Nanobody design against a winged helix-turn-helix transcriptional regulator

The target was a winged helix-turn-helix transcriptional regulator from the Terrabacteria group.

Target sequence, possibly a single domain: MVVEQFKALGDPVRWAIVRELQGGTRCACVLADVAQVSPTLLSHHLKVLREAGLITGVKRGRWIDYSLDTASSATLRTTLDTRVPVGR

Starting nanobody, numbered sequentially along the chain: QVQLVETGGGLVQAGGSLRLSCAASGNISSITVMGWFRQAPGKQRELVAAINLNRNTIYADSVKGRFTISRDNTKGSVYLQMNSLKPEDTAVYYCAAAVMTGDDSSSAYWGRGTQVTVSS

Predicted starting complex, target first:
């Protein structure tokens, strides 16, 4: 649902996760590092994003690879980056 | 406690341009993300573009390269420049704002929408 998708993006941790996934499929370990949250909190944010229809997870052995959901939801892509340098 | 008012819609020929504006009022200091959604007749409302406080942007694939979202932090306003318009862009365009209310919760506020009609 689009309303739930926008609400999910209002959280800066979830924004960071979605933005990282615009660059391609990532494992949970990479997402935890980018978002700077504990594995438990990351799992919660990933659940919210999956339930909103923004991301999908696919098992690869004992790992889960996460990607943006482009099949049935609005497709998200970064076209310009005007943010401050890394480290903020 | 955030109110949003959209302006700038109208009728335009295919290939033309429009600029939508959205003014936020009320408790605007708590807004983290602003964006534009659209809804065509018989279709679900879809995200068009979003912009955060650091001016990082997200666009739907269908509008990338043609639409530009921007934000005026002084006025608490968000804008959508729509170039190279196509009949498929015909929809009601809604402004939206997201406000963080806790660690993992947020609220969304919506404008009433502005009609954009693109004729061939």
């Amino acid at each position: 649902m689009v309303v739930e998708q926008f609400k999910a993006l209002g959280d800066p941790v979830r924004w960071a996760i979605v933005r990282e996934l615009q660059g391609g499929t990532r494992c949970a370990c990479v997402l935890a590092d980018v978002a700077q949250v504990s594995p438990t909190l990351l799992s919660h944010h990933l659940k919210v994003l999956r339930e909103a229809g923004l991301i999908t997870g696919v098992k690869r052995g004992r790992w889960i690879d996460y990607s943006l959901d482009t099949a049935s939801s609005a497709t998200l892509r970064t076209t310009l980056d005007t943010r401050v340098p890394v480290g903020r | 406690q955030v109110q949003l008012v959209e302006t700038g819609g109208g009728l335009v020929q295919a290939g033309g341009s429009l600029r939508l504006s959205c003014a936020a009022s009320g408790n605007i200091s708590s807004i983290t993300v602003m964006g534009w959604f659209r809804q065509a007749p018989g279709k679900q409302r879809e995200l068009v573009a979003a912009i955060n406080l650091n001016r990082n942007t997200i666009y739907a694939d269908s509008v990338k390269g043609r639409f530009t979202i921007s934000r005026d932090n002084t006025k608490g306003s968000v804008y959508l420049q729509m170039n190279s318009l196509k009949p498929e862009d015909t929809a009601v365009y809604y402004c939206a704002a997201a406000v963080m209310t806790g660690d993992d919760s947020s609220s969304a506020y919506w404008g009433r929408g502005t009609q954009v009609t693109v004729s061939s």

All structures and outcomes below came from computational prediction, and none was measured.

1. The variant with A50Y and N52D, both in CDR2, was predicted to bind about as well as the starting nanobody, which served as the first reference. The replacements added an aromatic ring and a negative charge, but neither design could be placed reliably on the target. The reference was kept.

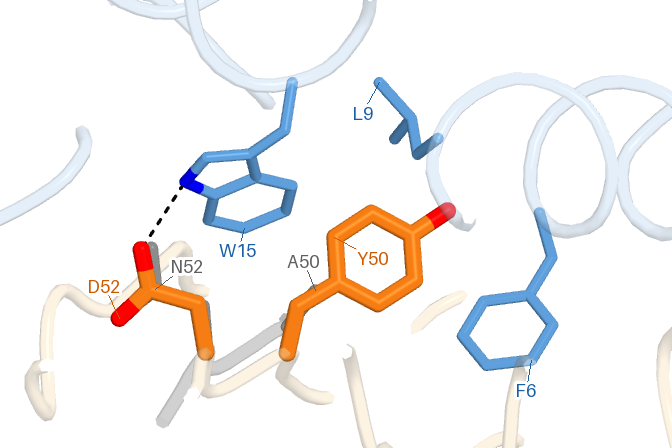
A50Y and N52D with target Phe6, Leu9 and Trp15, showing old side chains in gray, new ones in orange and target residues in blue. The close-ups each come from a single predicted structure, whose polar contacts are dashed; some don't hold up in repeat predictions, and the text doesn't count them.

2. In our computational screen, G35N, R55G, I58V and D103N together were predicted to weaken binding. They added a side chain in CDR1, removed a positive charge and shortened a hydrophobic residue in CDR2, and neutralized an acid in CDR3. With no dependable pose before or after, contacts could not explain the decline, and the set was dropped.

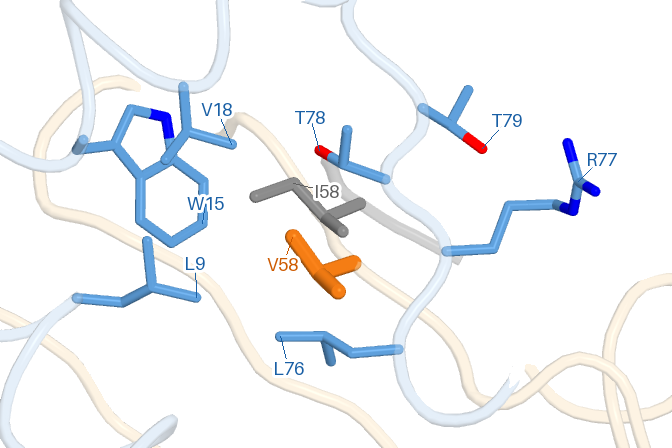
I58V with target residues including Leu9, Trp15, Val18 and Leu76.

3. A50R with A98G weakened predicted binding. A long, positively charged side chain replaced a methyl group in CDR2, while CDR3 gained a flexible glycine. The binding geometry remained uncertain, so the cause was unresolved, and neither replacement was kept.

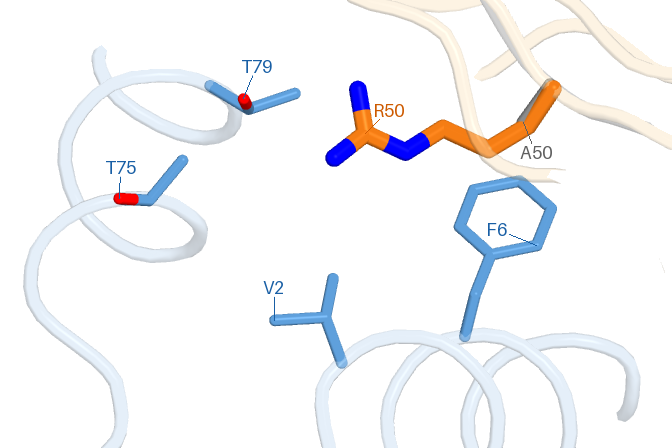
A50R with target Val2, Phe6, Thr75 and Thr79, the old binder laid onto the new pose.

4. Applied to the reference, N54R in CDR2 and D103G in CDR3 were computed to be roughly binding-neutral. Both made the binder's net charge more positive, but it still found no well-defined position on the target. The starting nanobody remained the reference.

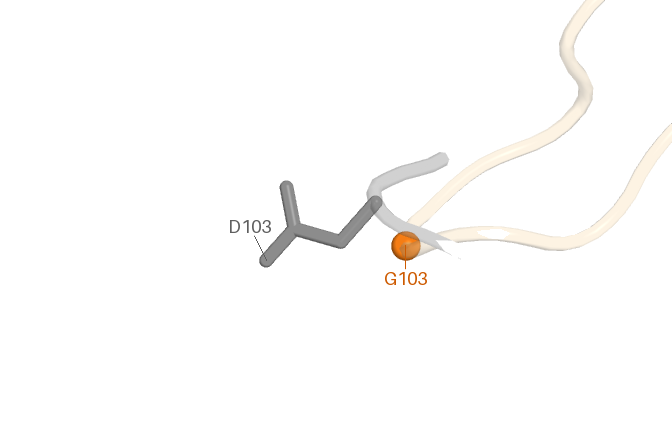
D103G, with no target residue near enough to be drawn.

5. For V33R with S106V, predicted binding to the target was lower. CDR1 exchanged a compact hydrophobic side chain for a long charged one, and CDR3 lost a hydroxyl. Neither model was reliable enough to show which change mattered, and the pair was discarded.

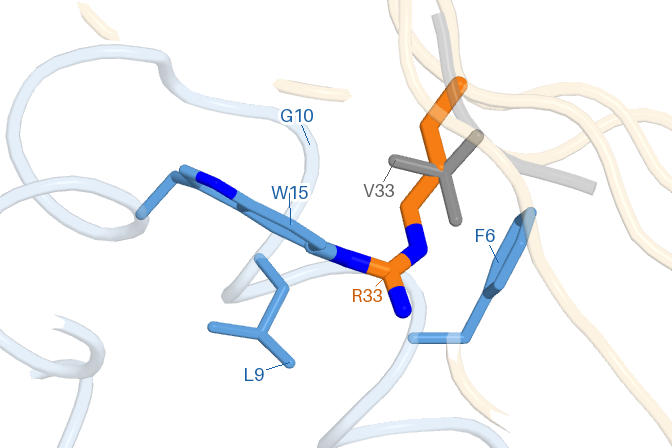
V33R with target Phe6, Leu9, Gly10 and Trp15.

6. For the variant with Y59F and A96S, predicted affinity held about steady. Unlike the reference, it had interpretable contacts. Phe59 in CDR2 lay against target Thr79 and formed a backbone-to-backbone hydrogen bond with target Arg77, while Ser96 in CDR3 met target Phe6. These contacts brought no clear advantage, and the reference stayed.

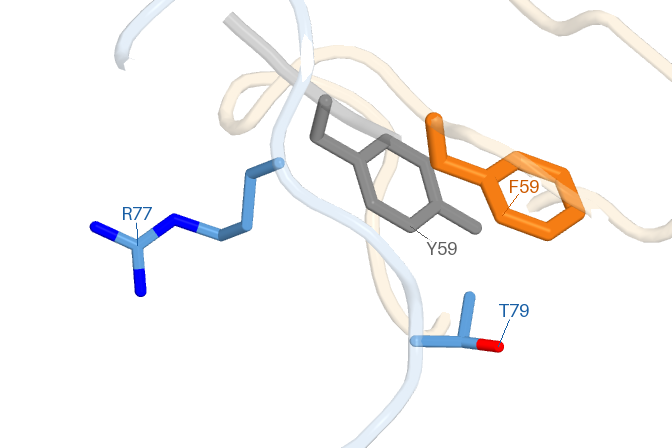
Y59F with target Arg77 and Thr79.

7. Versus the reference, the variant with N56D and T57P in CDR2 was predicted to be the stronger binder. Where the reference had no settled placement, binder Asp56 now hydrogen-bonded to target Trp15 and rested against target Arg19, forming a salt bridge. Binder Pro57 made no consistent contact. A carboxylate suits a neighboring arginine and indole NH, so Asp56 plausibly helped, although proline may also have shaped the loop. This variant became the reference.

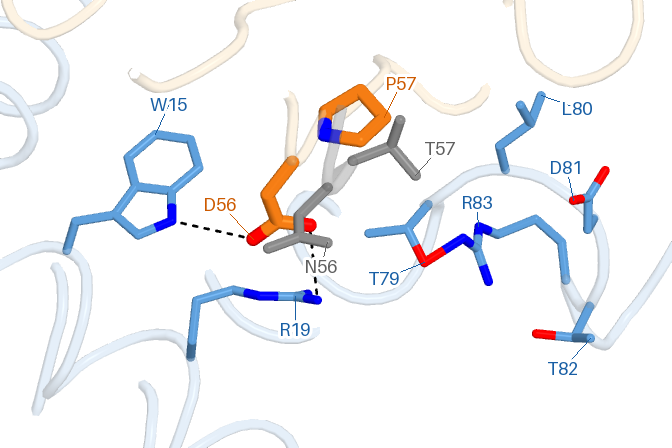
N56D and T57P with target Trp15, Arg19 and the stretch from Thr79 to Arg83.

8. In the screen, T32Y with V33D in CDR1 was predicted to weaken binding. Binder Thr32 had hydrogen-bonded to the backbone of target Gly10, and binder Val33 had sat against target Phe6, Gly10 and Trp15. The variant could not be placed with confidence and was dropped. Burying a charge between aromatic residues was probably costly, and tyrosine may have been too long to preserve the hydrogen bond.

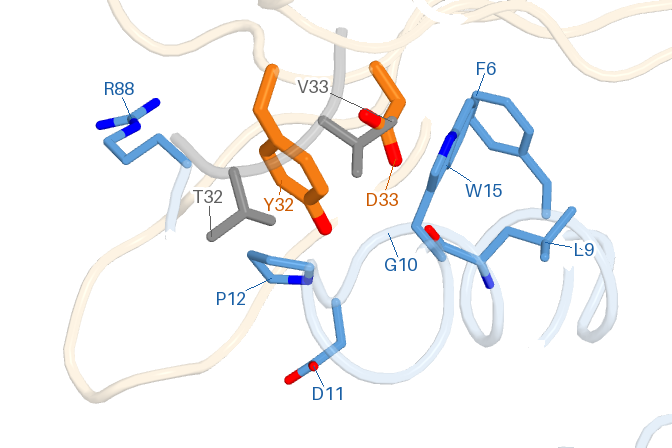
V33D and T32Y with target residues including Phe6, Gly10 and Trp15.

9. P57A with A98L improved predicted binding. In CDR3, Ala98 had contacted only target Phe6, whereas the longer Leu98 also reached Lys7. In CDR2, Ala57 made a backbone hydrogen bond to target Arg19 that proline had lacked. The pose shifted: binder Arg45 met target Val2, binder Ile58 met target Val18, and the backbone of binder Tyr59 hydrogen-bonded to target Gln22. In exchange, binder Thr32 and Val33 lost their contacts with target Gly10, and binder Asp104 lost its backbone hydrogen bond to target Arg14. The added packing and new hydrogen bonds apparently outweighed these losses, and both replacements were carried forward.

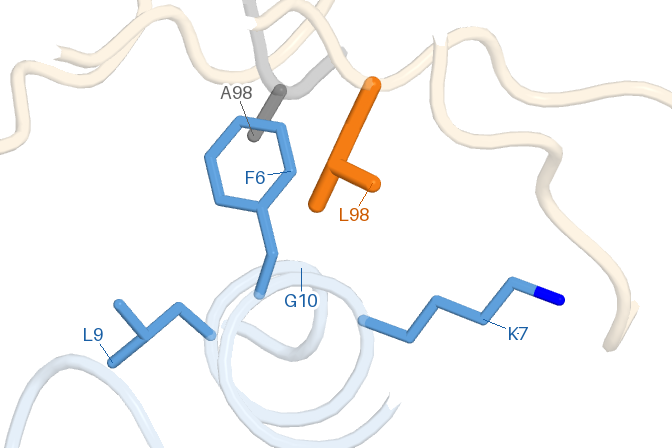
A98L with target Phe6, Lys7, Leu9 and Gly10.

10. Applied to the reference, D56E, I58N, L98Y and S107T strongly disfavored modelled binding. Binder Asp56 had engaged target Trp15 and Arg19, and binder Ile58 had lain across both, along with Val18 and Gln22. Binder Leu98 had covered target Phe6 and Lys7, while binder Ser107 only grazed Lys7. No reliable pose survived. Polar asparagine probably suited the helical surface poorly, though the longer acid or bulkier tyrosine could also have interfered. The set was rejected.

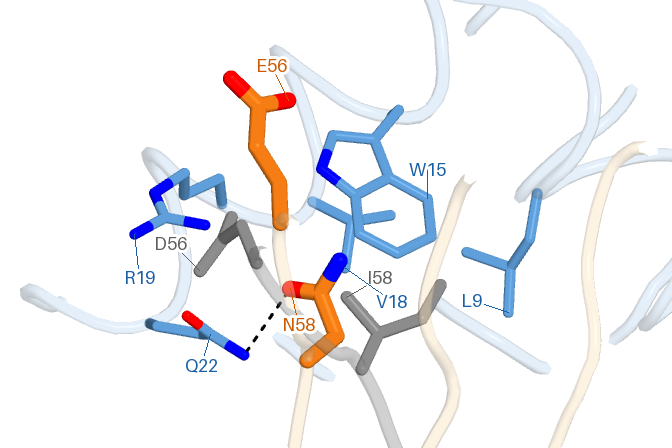
I58N and D56E with target Leu9, Trp15, Val18, Arg19 and Gln22.

11. For T32N, V33I, I58L and S107E, predicted binding to the target was higher. Binder Asn32 restored the hydrogen bond to the target Gly10 backbone that Thr32 had lost in round 9. Binder Ile33 kept valine's contacts with target Phe6 and Trp15 and added Leu9 and Gly10. Binder Leu58 kept isoleucine's partners and also reached target Leu9, while Glu107, like the serine before it, only brushed target Lys7. Modest reshaping of hydrophobic side chains seemed to improve the fit, though no replacement was tested alone. The variant became the reference.

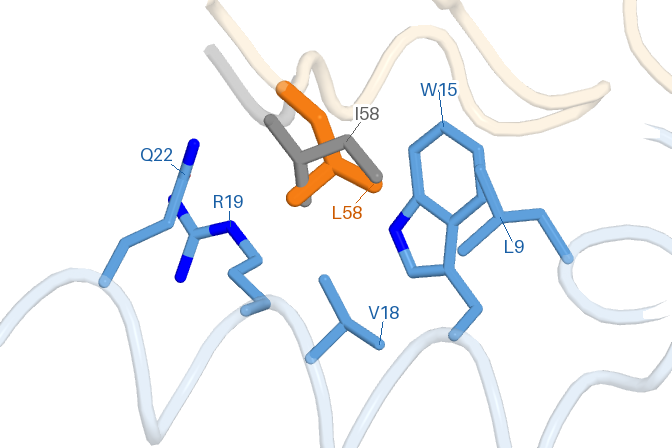
I58L with target Leu9, Trp15, Val18, Arg19 and Gln22.

12. For the variant with I33M, D56S, L58G and S106V, predicted affinity declined sharply. Glycine removed the binder side chain that had spanned target Leu9, Trp15, Val18, Arg19 and Gln22, and serine could not form the salt bridge to target Arg19. Methionine replaced the branched isoleucine beside target Phe6, whereas binder Ser106 had been marginal. The pose became uncertain, plausibly through the combined loss of packing and charge pairing, and the reference was kept.

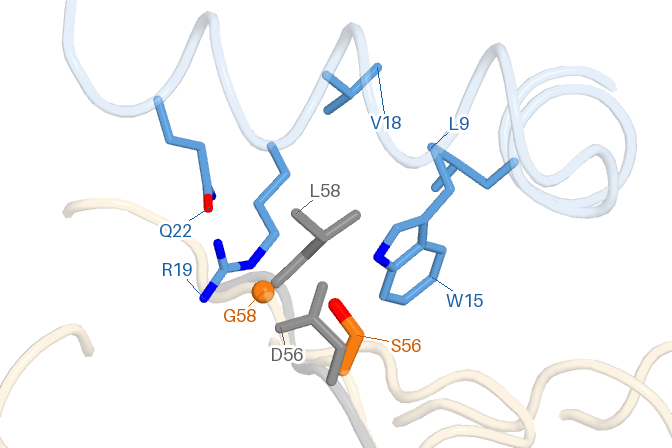
L58G and D56S with target residues including Trp15, Val18 and Arg19, the variant laid onto the earlier design's pose.

13. Versus the reference, the variant with N52L and L58H was predicted to be a much weaker binder. Asn52 and Leu58 in CDR2 had both leaned on target Trp15, with leucine covering the surrounding surface too. The variant had no trustworthy placement and was discarded. Histidine's flat, polar ring probably substituted poorly for leucine, although a cost at position 52 could not be excluded.

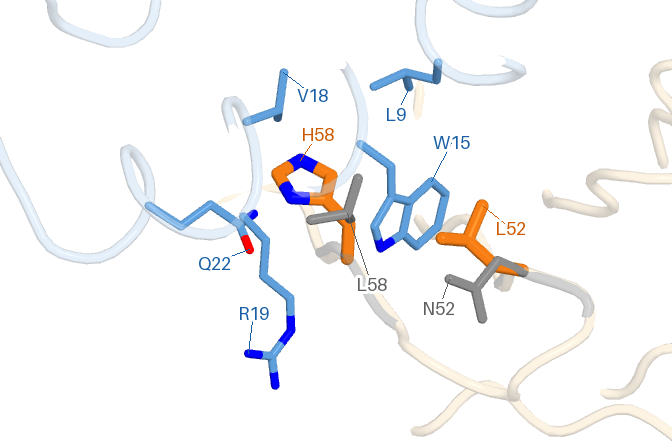
L58H and N52L with target residues including Leu9, Trp15 and Val18, the variant laid onto the earlier design's pose.

14. In the screen, M100R with A108V, both in CDR3, was predicted to strengthen binding. Binder Ala108 had only skimmed target Val3 and Phe6, whereas the larger Val108 packed against the Phe6 ring. Binder position 100 had no persistent contact as either methionine or arginine. Added hydrophobic packing was the visible explanation, but an indirect contribution from arginine remained possible. Both replacements entered the reference.

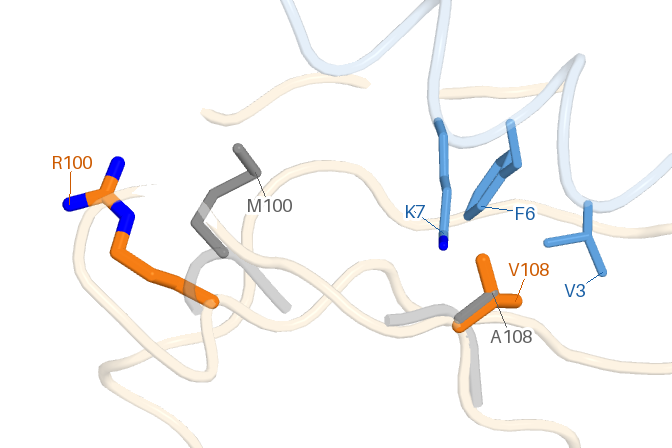
A108V and M100R with target Val3, Phe6 and Lys7.

15. N32D with L58S greatly weakened predicted binding. Binder Asn32 had hydrogen-bonded to the target Gly10 backbone, and if it acted as the donor, aspartate could not take over. Small, polar serine was also unlikely to cover the surface around target Leu9, Trp15 and Val18 as binder Leu58 had. The variant lacked a dependable pose and was dropped.

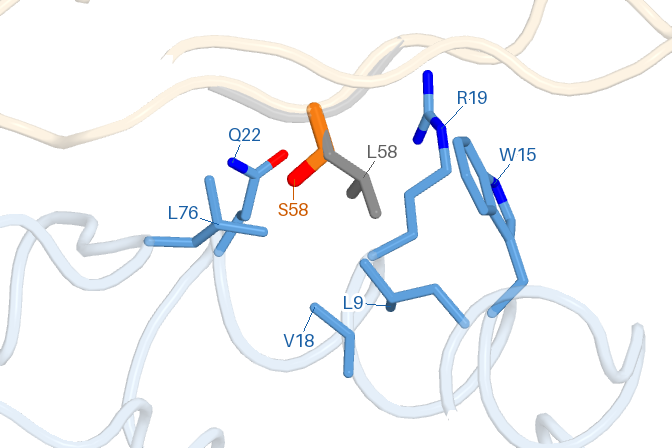
L58S with target residues including Leu9, Trp15 and Val18, the variant laid onto the earlier design's pose.

16. Applied to the reference, N52G, A57T, T101L and S106M disfavored computed binding. Binder Gly52 retained only a trace of asparagine's contact with target Trp15, and binder Asn32 lost its hydrogen bond to target Gly10. Binder positions 57 and 106 stayed peripheral, and position 101 still had no consistent partner. The larger side chains thus seemed to add nothing to offset the losses, and the reference stayed.

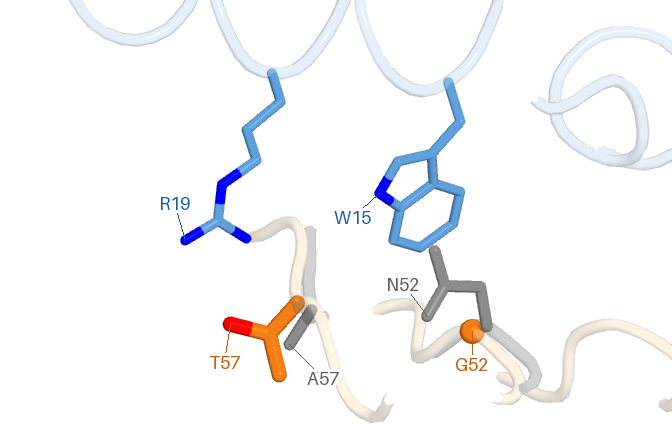
A57T and N52G with target Trp15 and Arg19.

17. For I33A with N52S, predicted binding to the target was far lower. Binder Ala33 kept target Phe6 but lost Leu9, Gly10 and Trp15, while binder Ser52 still contacted Trp15. Binder Ala96 and Trp110 also lost their packing against target Phe6 and Val2, respectively. New contacts, from binder Asn32 to target Gly10 and from the binder Ala57 backbone to target Arg19, did not compensate. An underfilled space at position 33 was the likeliest cause, though this round did not isolate it. Neither replacement was kept.

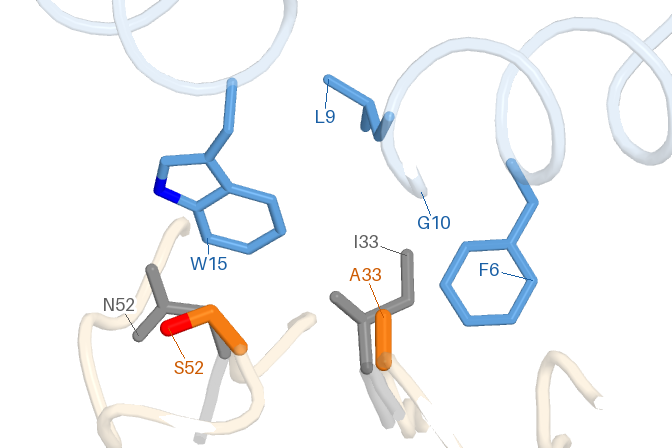
I33A and N52S with target Phe6, Leu9, Gly10 and Trp15.

The best design overall was the reference established in round 14. It differed from the start by T32N, V33I, N56D, T57A (by way of proline), I58L, A98L, M100R, S107E and A108V. It was predicted to bind far better than the starting nanobody, with moderate confidence in the modelled interface.

Final sequence: QVQLVETGGGLVQAGGSLRLSCAASGNISSINIMGWFRQAPGKQRELVAAINLNRDALYADSVKGRFTISRDNTKGSVYLQMNSLKPEDTAVYYCAALVRTGDDSSEVYWGRGTQVTVSS

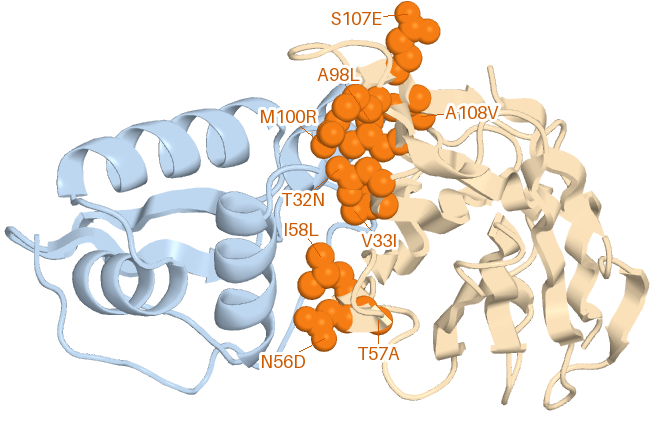
The whole final complex, with the target in pale blue, the binder in pale orange and side chains that differ from the start as orange spheres.

The predictions favored a binder that covered the target's helical surface around Phe6 and Trp15 with medium-sized aliphatic side chains. Binder Ile33 bridged those two rings, and binder Leu58 extended across target Leu9, Trp15, Val18, Arg19 and Gln22. Binder Ala96, Leu98 and Val108 joined framework Phe37 and Leu47 around target Phe6. Binder Ala50 and Asn52 lay against target Trp15, and framework Phe37, Arg45 and Trp110 met target Val2.

Around this core, the favored design had an amide at position 32 for the target Gly10 backbone and a short acid at position 56 beside target Arg19. That acid formed a salt bridge in earlier models, although the final one showed only packing. Further hydrogen bonds joined the binder Tyr59 backbone to target Gln22, and binder Glu46 to the target Ala74 backbone.

The predictions disfavored variants with glycine or a polar residue at binder position 58, and those with a charge, alanine or methionine at 33. Once the pose was established, variants that replaced Asn52 or Asp56, put tyrosine or aspartate at 32, or put tyrosine at 98 also fared worse. Because every round combined replacements, these preferences remained inferences, with the most consistent support for well-fitting, branched hydrophobic side chains at positions 33 and 58.